# Designing an antibody Fv against a D-isomer specific 2-hydroxyacid dehydrogenase catalytic domain-containing protein

Target sequence: MTVSTELKDYVLDLYHPDALDLIQNIPGIQAILPGDPRMGTWHSDADGLMVRSDSRLTERDFAKAQRLRVVVKQDVGVDNIDLNAAKKRSITVHNTPLSTGH

Starting heavy (HC) and light (LC) chains, each numbered sequentially: VH: EVQLVESGGGLVQPGGSLRLSCAASGYTFTNHFMNWVRQAPGKGLEWVGWIYTGNGATTYAADFKRRFTFSLDTSKSTAYLQMNSLRAEDTAVYYCAKDPPPDDPHGEYMDVWGQGTLVTVSS VL: DIQMTQSPSSLSASVGDRVTITCSASQDISKYLNWYQQKPGKAPKVLIYFANKLQSGVPSRFSGSGSGTDFTLTISSLQPEDFATYYCQQTNKSPYTFGQGTKVEIK

A model of the two together, with the target as the first chain:
């Protein structure tokens, strides 16, 4: 029997402080923020990623990811994310067209 | 010293099969991309694909996806290339080549290559 | 697929010459471009990665430049041991295609 009590979300890009506060207060989620020394280890234990346009998510990134299930993109467009690679590995990419205002 | 040694090349008839091995030593085998690259006699380099030694994930160039399969035996620090339905145009030297450790964000290059093993598909 | 085109396909030069080889990508590959040297009967060896980073142990006469679609490998003073074929390779998007190669011959 596998029990998970907390999911790890890595925030790979810079978000407004108000958005970081909201992210950090989601029940059941441990948010790992830019500047955290663990940022380089996200492939091994991230359950989710939060990105904007500065991070590049490639086929190699999705191949290395051990636990990743979801990527949330907060800006318009998904040019920086290899969607076919994510789909091949059953990773959902969610893009919110309203994220640019908040 | 880091070393990759290919083996298993030889002469095979069209339609035949062959399995190549790439034995690795001198570094921690897991959590690296292992590439396969081939070179027909007198021709340039052609990327065949890679396998990630951390979890067995693979990517193949489209021309090879249906006939070539990568696999691993991590207990032997060895990668394999299974080639099926071989054709004359598959005649080449086959190299395995590894990337540096994946913690370098600019580490997408083949820093160590094996010596290559020749596959000849006679018509 | 991203096509990589090298120029020239071959060249002859004298020891001490400055040699320049170019590589053009069919679309923007940022700086995800490597250069390899291959001597006859040997495996390739990386010289330059990420467009302009020199691999450890490679002589400083080798340098790389470029970004986007156009890239250059320069040998500032050609030596006899530089007789070889040179390949560029992009790693921006699979398949990680190579250029056709440039053969450098010593005059």
């Amino acid at each position: 029997m596998t029990v998970s009590t907390e999911l790890k979300d890595y925030v790979l890009d810079l978000y407004h402080p108000d958005a970081l506060d909201l992210i950090q207060n989601i029940p059941g989620i441990q948010a790992i923020l830019p500047g955290d020394p663990r940022m380089g280890t996200w492939h091994s234990d991230a359950d989710g990623l939060m990105v904007r346009s500065d991070s590049r998510l490639t086929e190699r990134d999705f191949a290395k990811a051990q636990r990743l299930r979801v990527v949330v993109k907060q800006d318009v467009g998904v040019d920086n994310i290899d969607l076919n690679a994510a789909k091949k590995r059953s990773i959902t990419v969610h893009n919110t067209p309203l994220s640019t205002g908040h | 010293e880091v070393q990759l040694v290919e083996s298993g090349g030889g002469l095979v008839q069209p339609g035949g099969s062959l399995r190549l091995s790439c034995a690795a030593s001198g570094y921690t085998f897991t959590n690296h991309f292992m590439n396969w690259v081939r070179q027909a006699p007198g021709k340039g380099l052609e990327w065949v694909g890679w396998i990630y030694t951390g979890n067995g994930a693979t990517t193949y160039a489209a021309d090879f996806k249906r006939r070539f399969t990568f696999s691993l035996d991590t207990s032997k620090s060895t990668a394999y290339l299974q080639m099926n339905s071989l054709r004359a145009e598959d005649t080449a030297v086959y190299y395995c080549a590894k990337d540096p450790p994946p913690d370098d964000p600019h580490g997408e290059y083949m820093d160590v290559w094996g010596q290559g093993t020749l596959v000849t598909v006679s018509s | 697929d991203i096509q990589m085109t090298q120029s020239p396909s071959s060249l002859s030069a004298s020891v001490g010459d400055r040699v320049t080889i170019t590589c053009s990508a069919s679309q923007d590959i940022s700086k995800y471009l490597n250069w390899y040297q291959q001597k006859p009967g040997k495996a390739p060896k990386v010289l330059i990665y990420f467009a302009n980073k020199l691999q450890s142990g490679v002589p400083s006469r080798f340098s790389g430049s470029g970004s986007g679609t156009d890239f250059t490998l320069t040998i500032s003073s050609l030596q006899p041991e530089d007789f070889a074929t040179y390949y560029c390779q992009q790693t921006n998007k699979s398949p990680y295609t190579f250029g056709q190669g440039t053969k450098v011959e010593i005059k």

Nothing here was measured in a lab: every structure and outcome is a computer prediction.

## The loops facing target Arg56 to Lys64

Q: HC Tyr52 rests against target Lys64, and LC Tyr96 grazes target Arg60. What happens with HC Tyr52Arg and LC Tyr96Ser?

A: Predicted binding is much weaker than for the starting design, and the mutant cannot be placed reliably. An arginine beside target Lys64 may be repelled, but neither change is tested alone.

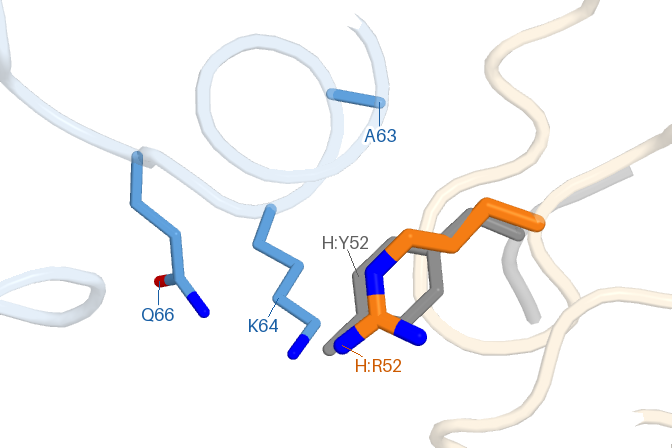
HC Tyr52Arg near target Ala63, Lys64 and Gln66, with the old side chain gray, the new one orange and target residues blue. The close-ups each come from a single predicted structure, whose polar contacts are dashed; the discussion ignores those that don't recur across predictions.

Q: HC Glu108 forms a salt bridge with target Arg56 and lies against target Arg60, while LC Tyr32 packs and hydrogen-bonds with that same Arg56. How do HC Glu108Trp and LC Tyr32Trp fare?

A: The mutant ranks far worse, with no dependable pose. The bulky indole rings may fit poorly where polar groups met the arginines.

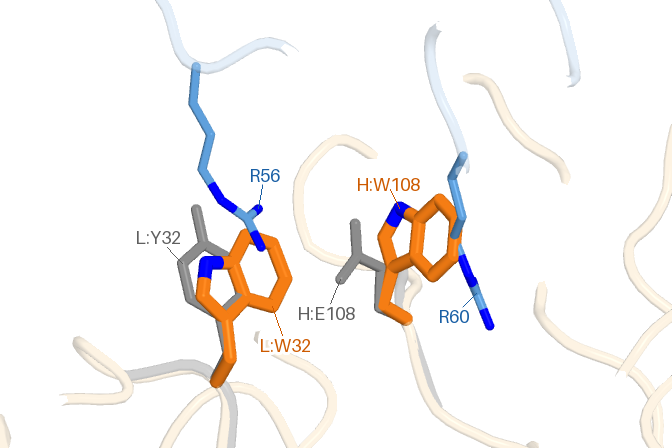
HC Glu108Trp and LC Tyr32Trp, laid onto the earlier pose, with target Arg56 and Arg60.

Q: HC Thr53 has no stable contact, HC Glu108 and LC Asn92 bond to target Arg56, and LC Ser94 hydrogen-bonds to target Glu59. What about HC Thr53Pro, HC Glu108Gln, LC Asn92Pro and LC Ser94Gly?

A: The combination scores far below the start, and its placement is uncertain. Proline constrains a backbone and glycine loosens it, so altered loop shapes may compound the loss of hydrogen-bonding side chains.

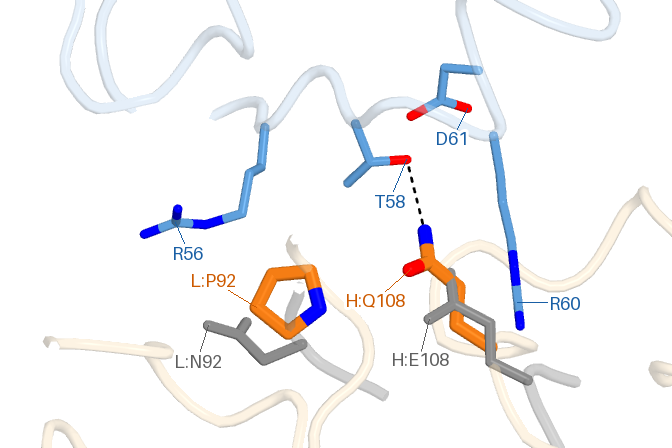
HC Glu108Gln and LC Asn92Pro with target Arg56, Thr58, Arg60 and Asp61.

Q: HC Tyr52 contacts target Lys64, and HC Gly107 just reaches target Arg60. What follows from HC Tyr52Gly and HC Gly107Asp?

A: Predicted binding is greatly reduced, and no trustworthy complex emerges. Both mutants lacking HC Tyr52 fare badly, which suggests its ring matters, though each carries a second change.

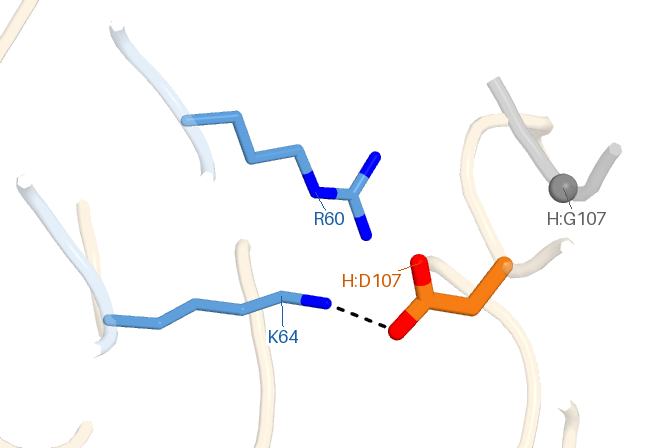
HC Gly107Asp with target Arg60 and Lys64.

Q: HC Asn55 hydrogen-bonds to the backbone of target Ala63. What does HC Asn55Glu do alone?

A: It is predicted to be deleterious. The glutamate lies against target Gln66 and the backbone bond is gone, probably because a carboxylate cannot donate a hydrogen bond as an amide can.

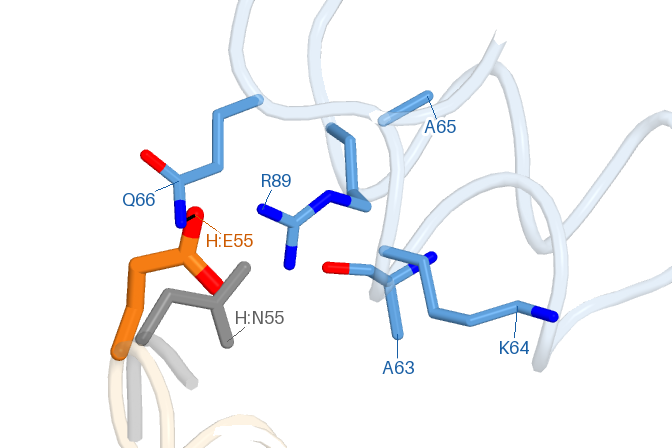
HC Asn55Glu with target Ala63, Lys64, Ala65, Gln66 and Arg89.

## Around target Arg60

Q: LC Tyr96 makes only glancing contact with target Arg60. What is the effect of LC Tyr96Asp?

A: Predicted binding is improved, and this mutant becomes the current lead. The aspartate forms a salt bridge with target Arg60, the likely source of the gain. HC Asn35 also hydrogen-bonds to that arginine. Meanwhile HC Glu108 trades its salt bridge with target Arg56 for contact with target Thr58, and LC Asn92 loses its backbone bond to target Arg56.

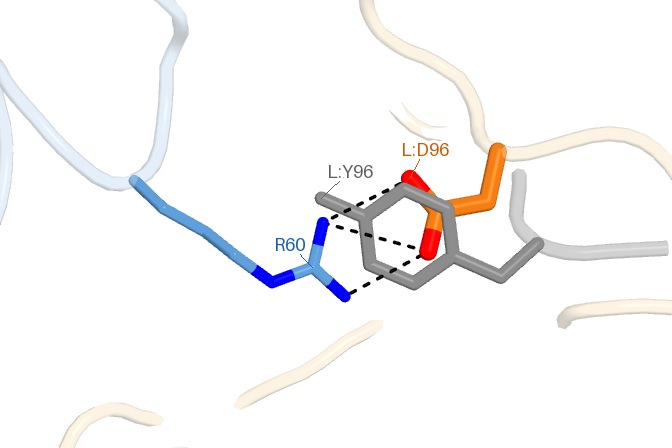
LC Tyr96Asp with target Arg60.

Q: HC Phe33 lies against target Arg60, Ala63 and Lys64. HC Asn55 bonds to target Ala63, LC Ser94 to target Glu59 and Asp82, and LC Asp96 to target Arg60. How do HC Phe33Trp, HC Asn55Thr, LC Ser94Tyr and LC Asp96Ala compare?

A: They rank far worse than the current lead, without a reliable pose. Larger rings and lost polar contacts could both contribute.

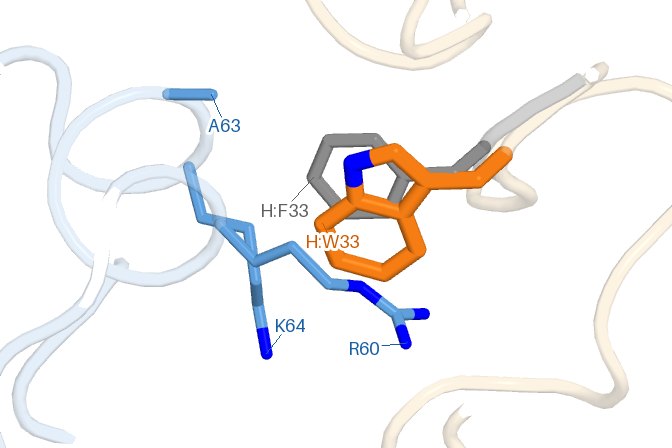
HC Phe33Trp with target Arg60, Ala63 and Lys64.

Q: Target Arg60 touches HC Phe33 and forms a salt bridge with HC Asp99. LC Lys93 bonds to the backbone of target Asp79, and LC Ser94 to target Glu59 and Asp82. What comes of HC Phe33Tyr, HC Asp99Phe, LC Lys93Ser and LC Ser94Gly?

A: Predicted binding is far weaker, and the complex is too uncertain to interpret. Replacing an acid beside target Arg60 with a large nonpolar ring is one plausible cause among several.

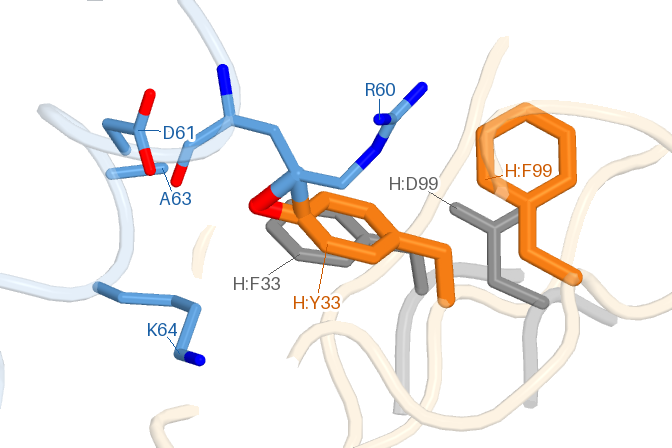
HC Phe33Tyr and HC Asp99Phe with target Arg60, Asp61, Ala63 and Lys64.

Q: LC Asp96 pairs with target Arg60. What does LC Asp96Arg do?

A: The mutant scores far below the current lead. The new arginine sits close to target Arg60, which also loses its hydrogen bond with HC Asn35. Turning attraction into repulsion probably outweighs the contacts gained elsewhere.

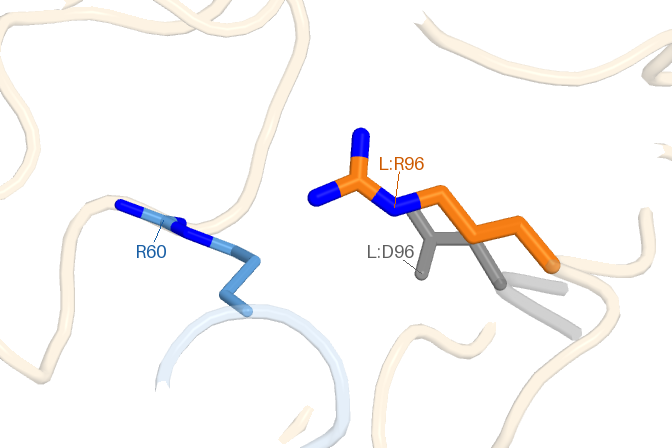
LC Asp96Arg with target Arg60.

Q: HC Phe33 and HC Asp99 both meet target Arg60, HC Thr58 brushes target Arg89, and LC Lys93 bonds to target Asp79. What about HC Phe33Glu, HC Thr58Tyr, HC Asp99Val and LC Lys93His?

A: Predicted binding is about unchanged, so the current lead stays. The pose shifts and HC Glu33 forms salt bridges with target Arg60 and Lys64, while the other new residues make no lasting contact. The new charge pairs may offset what is lost.

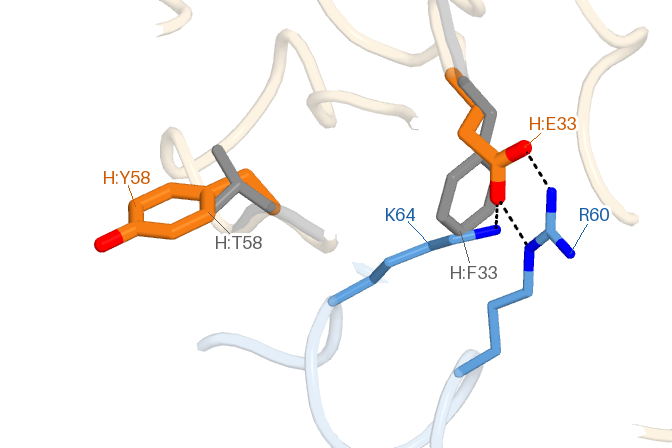
HC Phe33Glu and HC Thr58Tyr, with the old binder laid onto the new pose, beside target Arg60 and Lys64.

## The flanks at target Arg56, Asp82 and Arg89

Q: HC Glu108 touches target Thr58 and Arg60 but lies near the like-charged target Asp61. LC Tyr32 rests on target Arg56 and Thr58. How do HC Glu108Gln and LC Tyr32Arg fare?

A: The pair is predicted to be roughly neutral and is not adopted. The glutamine keeps the glutamate's contacts without its charge conflict, while LC Arg32 touches target Thr58 but no longer Arg56. These effects may cancel.

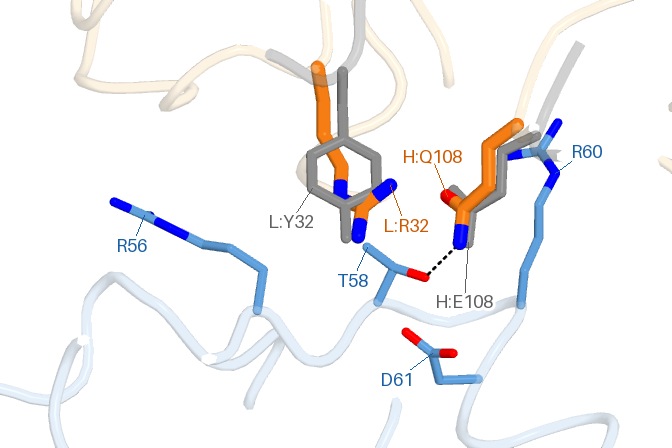
HC Glu108Gln and LC Tyr32Arg with target Arg56, Thr58, Arg60 and Asp61.

Q: HC Ala57 skims target Ala63 and Arg89, and LC Asp96 pairs with target Arg60. What if HC Ala57Asp and the reversion LC Asp96Tyr join HC Glu108Gln and LC Tyr32Arg, the changes beside target Thr58?

A: Predicted binding is stronger, and all four changes pass into the current lead. HC Asp57 packs against target Ala63 and forms a salt bridge with target Arg89, while LC Tyr96 hydrogen-bonds to target Glu59. HC Gln108 rests on target Arg60, and LC Arg32 on target Arg56 despite their like charges.

Target Arg60 loses its salt bridges to LC Asp96 and HC Asp99, so these appear dispensable in this setting. The new bridge to target Arg89 is a plausible source of the gain, although no mutant isolates it.

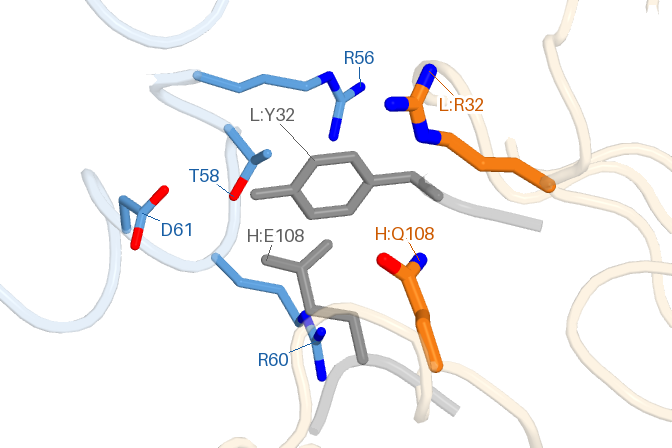
HC Glu108Gln and LC Tyr32Arg in this combination, with target Arg56, Thr58, Arg60 and Asp61.

Q: HC Asp57 pairs with target Arg89, and LC Arg32 lies against target Arg56. What happens with HC Asp57Ser and LC Arg32Tyr?

A: The mutant ranks worse. The serine still touches target Ala63 but offers target Arg89 only a hydrogen bond, and the tyrosine hydrogen-bonds to target Arg56. Relieving the like-charge contact seemingly fails to repay the lost salt bridge and the contacts that HC Pro102 and HC Pro105 lose with target Arg60.

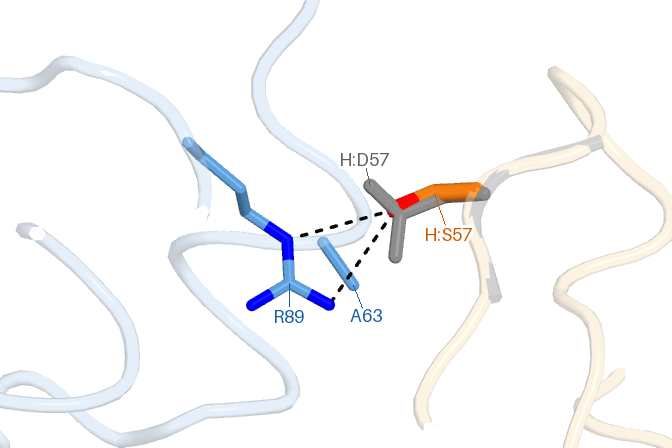
HC Asp57Ser with target Ala63 and Arg89.

Q: HC Asn55 meets target Ala63 and Gln66, HC Asp57 meets target Ala63 and Arg89, and LC Arg32 and LC Asn92 contact target Arg56. What do HC Asn55Asp, HC Asp57Glu, LC Arg32Lys and LC Asn92Phe do?

A: Predicted binding is sharply reduced, with no credible placement. Several changes look conservative, yet both asparagines give way to side chains that cannot donate hydrogen bonds, which may explain part of the drop.

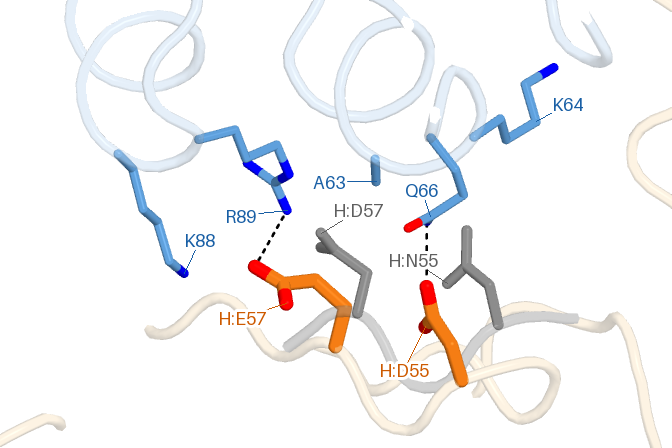
HC Asn55Asp and HC Asp57Glu with target Ala63, Lys64, Gln66, Lys88 and Arg89.

Q: With HC Asp57 still bridging to target Arg89 and LC Arg32 against target Arg56, how do HC Asp57Ser and LC Arg32Leu compare?

A: They score below the current lead. The serine again hydrogen-bonds to target Arg89, and the leucine hardly reaches target Arg56. Both serine mutants fall back with different residues at LC 32, which points toward the missing aspartate without proving it.

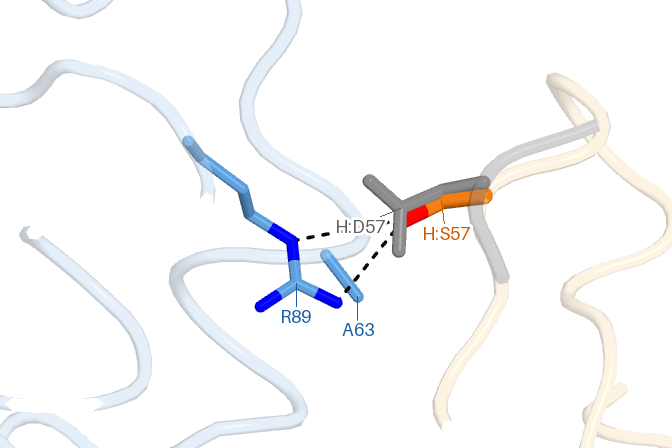
HC Asp57Ser beside target Ala63 and Arg89.

Q: HC Phe33 lies on target Arg60, Ala63 and Lys64, and HC Asp57 contacts target Ala63 and Arg89. What about HC Phe33Met and HC Asp57Phe?

A: The pair is predicted to be strongly deleterious, and the pose is unresolved. Phenylalanine cannot form the salt bridge, and flexible methionine may cover the target helix less well than a flat ring.

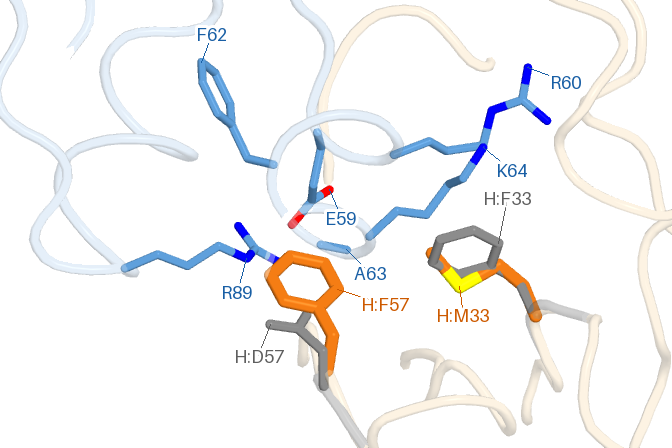
HC Asp57Phe and HC Phe33Met, laid onto the earlier pose, with target Glu59, Arg60, Phe62, Ala63, Lys64 and Arg89.

Q: HC His106 has no persistent contact, and LC Lys93 only brushes target Asp82. What follows from HC His106Asn and LC Lys93Tyr?

A: Predicted binding is improved, and both changes enter the current lead. The tyrosine packs against target Asp82 and the asparagine lightly touches target Arg60, while LC Ser94 loses its hydrogen bond to target Glu59. The added packing may help, but the contacts do not settle which change matters.

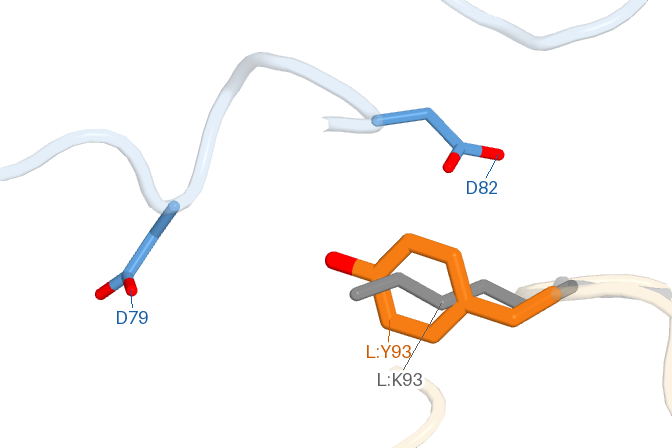
LC Lys93Tyr with target Asp79 and Asp82.

## The whole interface

That mutant is the best design overall and ranks far better than the start, with a confidently predicted interface. It carries HC Ala57Asp, HC His106Asn, HC Glu108Gln, LC Tyr32Arg and LC Lys93Tyr.

Final sequence: VH: EVQLVESGGGLVQPGGSLRLSCAASGYTFTNHFMNWVRQAPGKGLEWVGWIYTGNGDTTYAADFKRRFTFSLDTSKSTAYLQMNSLRAEDTAVYYCAKDPPPDDPNGQYMDVWGQGTLVTVSS VL: DIQMTQSPSSLSASVGDRVTITCSASQDISKRLNWYQQKPGKAPKVLIYFANKLQSGVPSRFSGSGSGTDFTLTISSLQPEDFATYYCQQTNYSPYTFGQGTKVEIK

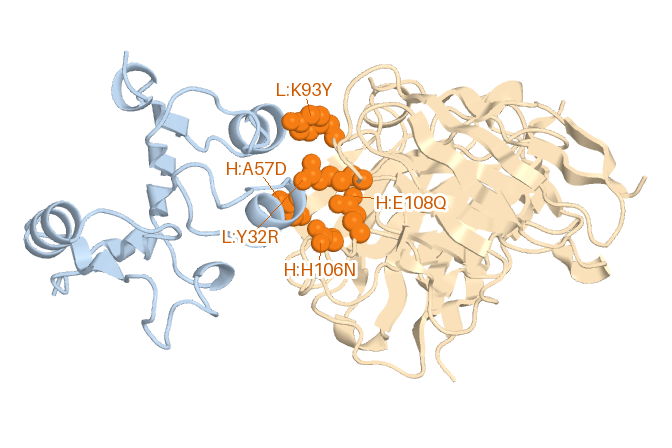
The final complex, with the target pale blue, the binder pale orange and side chains that differ from the start as orange spheres.

The predictions favor a binder that meets this largely basic site with aromatic packing, hydrogen bonds and a well-placed acid. HC Phe33, HC Trp50 and HC Tyr52 cover the target helix from Glu59 to Lys64. HC 55 is best left as asparagine, whose amide bonds to the backbone of target Ala63. Aspartate is favored at HC 57, facing target Arg89, while the small polar HC Thr59 bonds to target Glu59, Lys88 and Arg89.

Target Arg60 can be satisfied in more than one way. Aspartate at LC 96 is predicted to help in the starting background, whereas the final design has tyrosine there and holds the arginine through the backbone of HC Asp104, HC Pro105 and HC Gly107, with HC Pro102 and HC Gln108 packed alongside. On the flanks, the favored design places an amide, LC Asn92, at target Arg56 and a ring, LC Tyr93, at target Asp82. LC 32 accommodates tyrosine or arginine.

The clearest things to avoid are a positive charge at LC 96 and an acid at HC 55, so even a basic site does not reward negative charge everywhere. Less certainly, because the changes come in groups, the predictions also disfavor removing the ring at HC 52, putting bulky aromatics at HC 57, 99 or 108, and replacing the polar side chains at LC 92 and 94.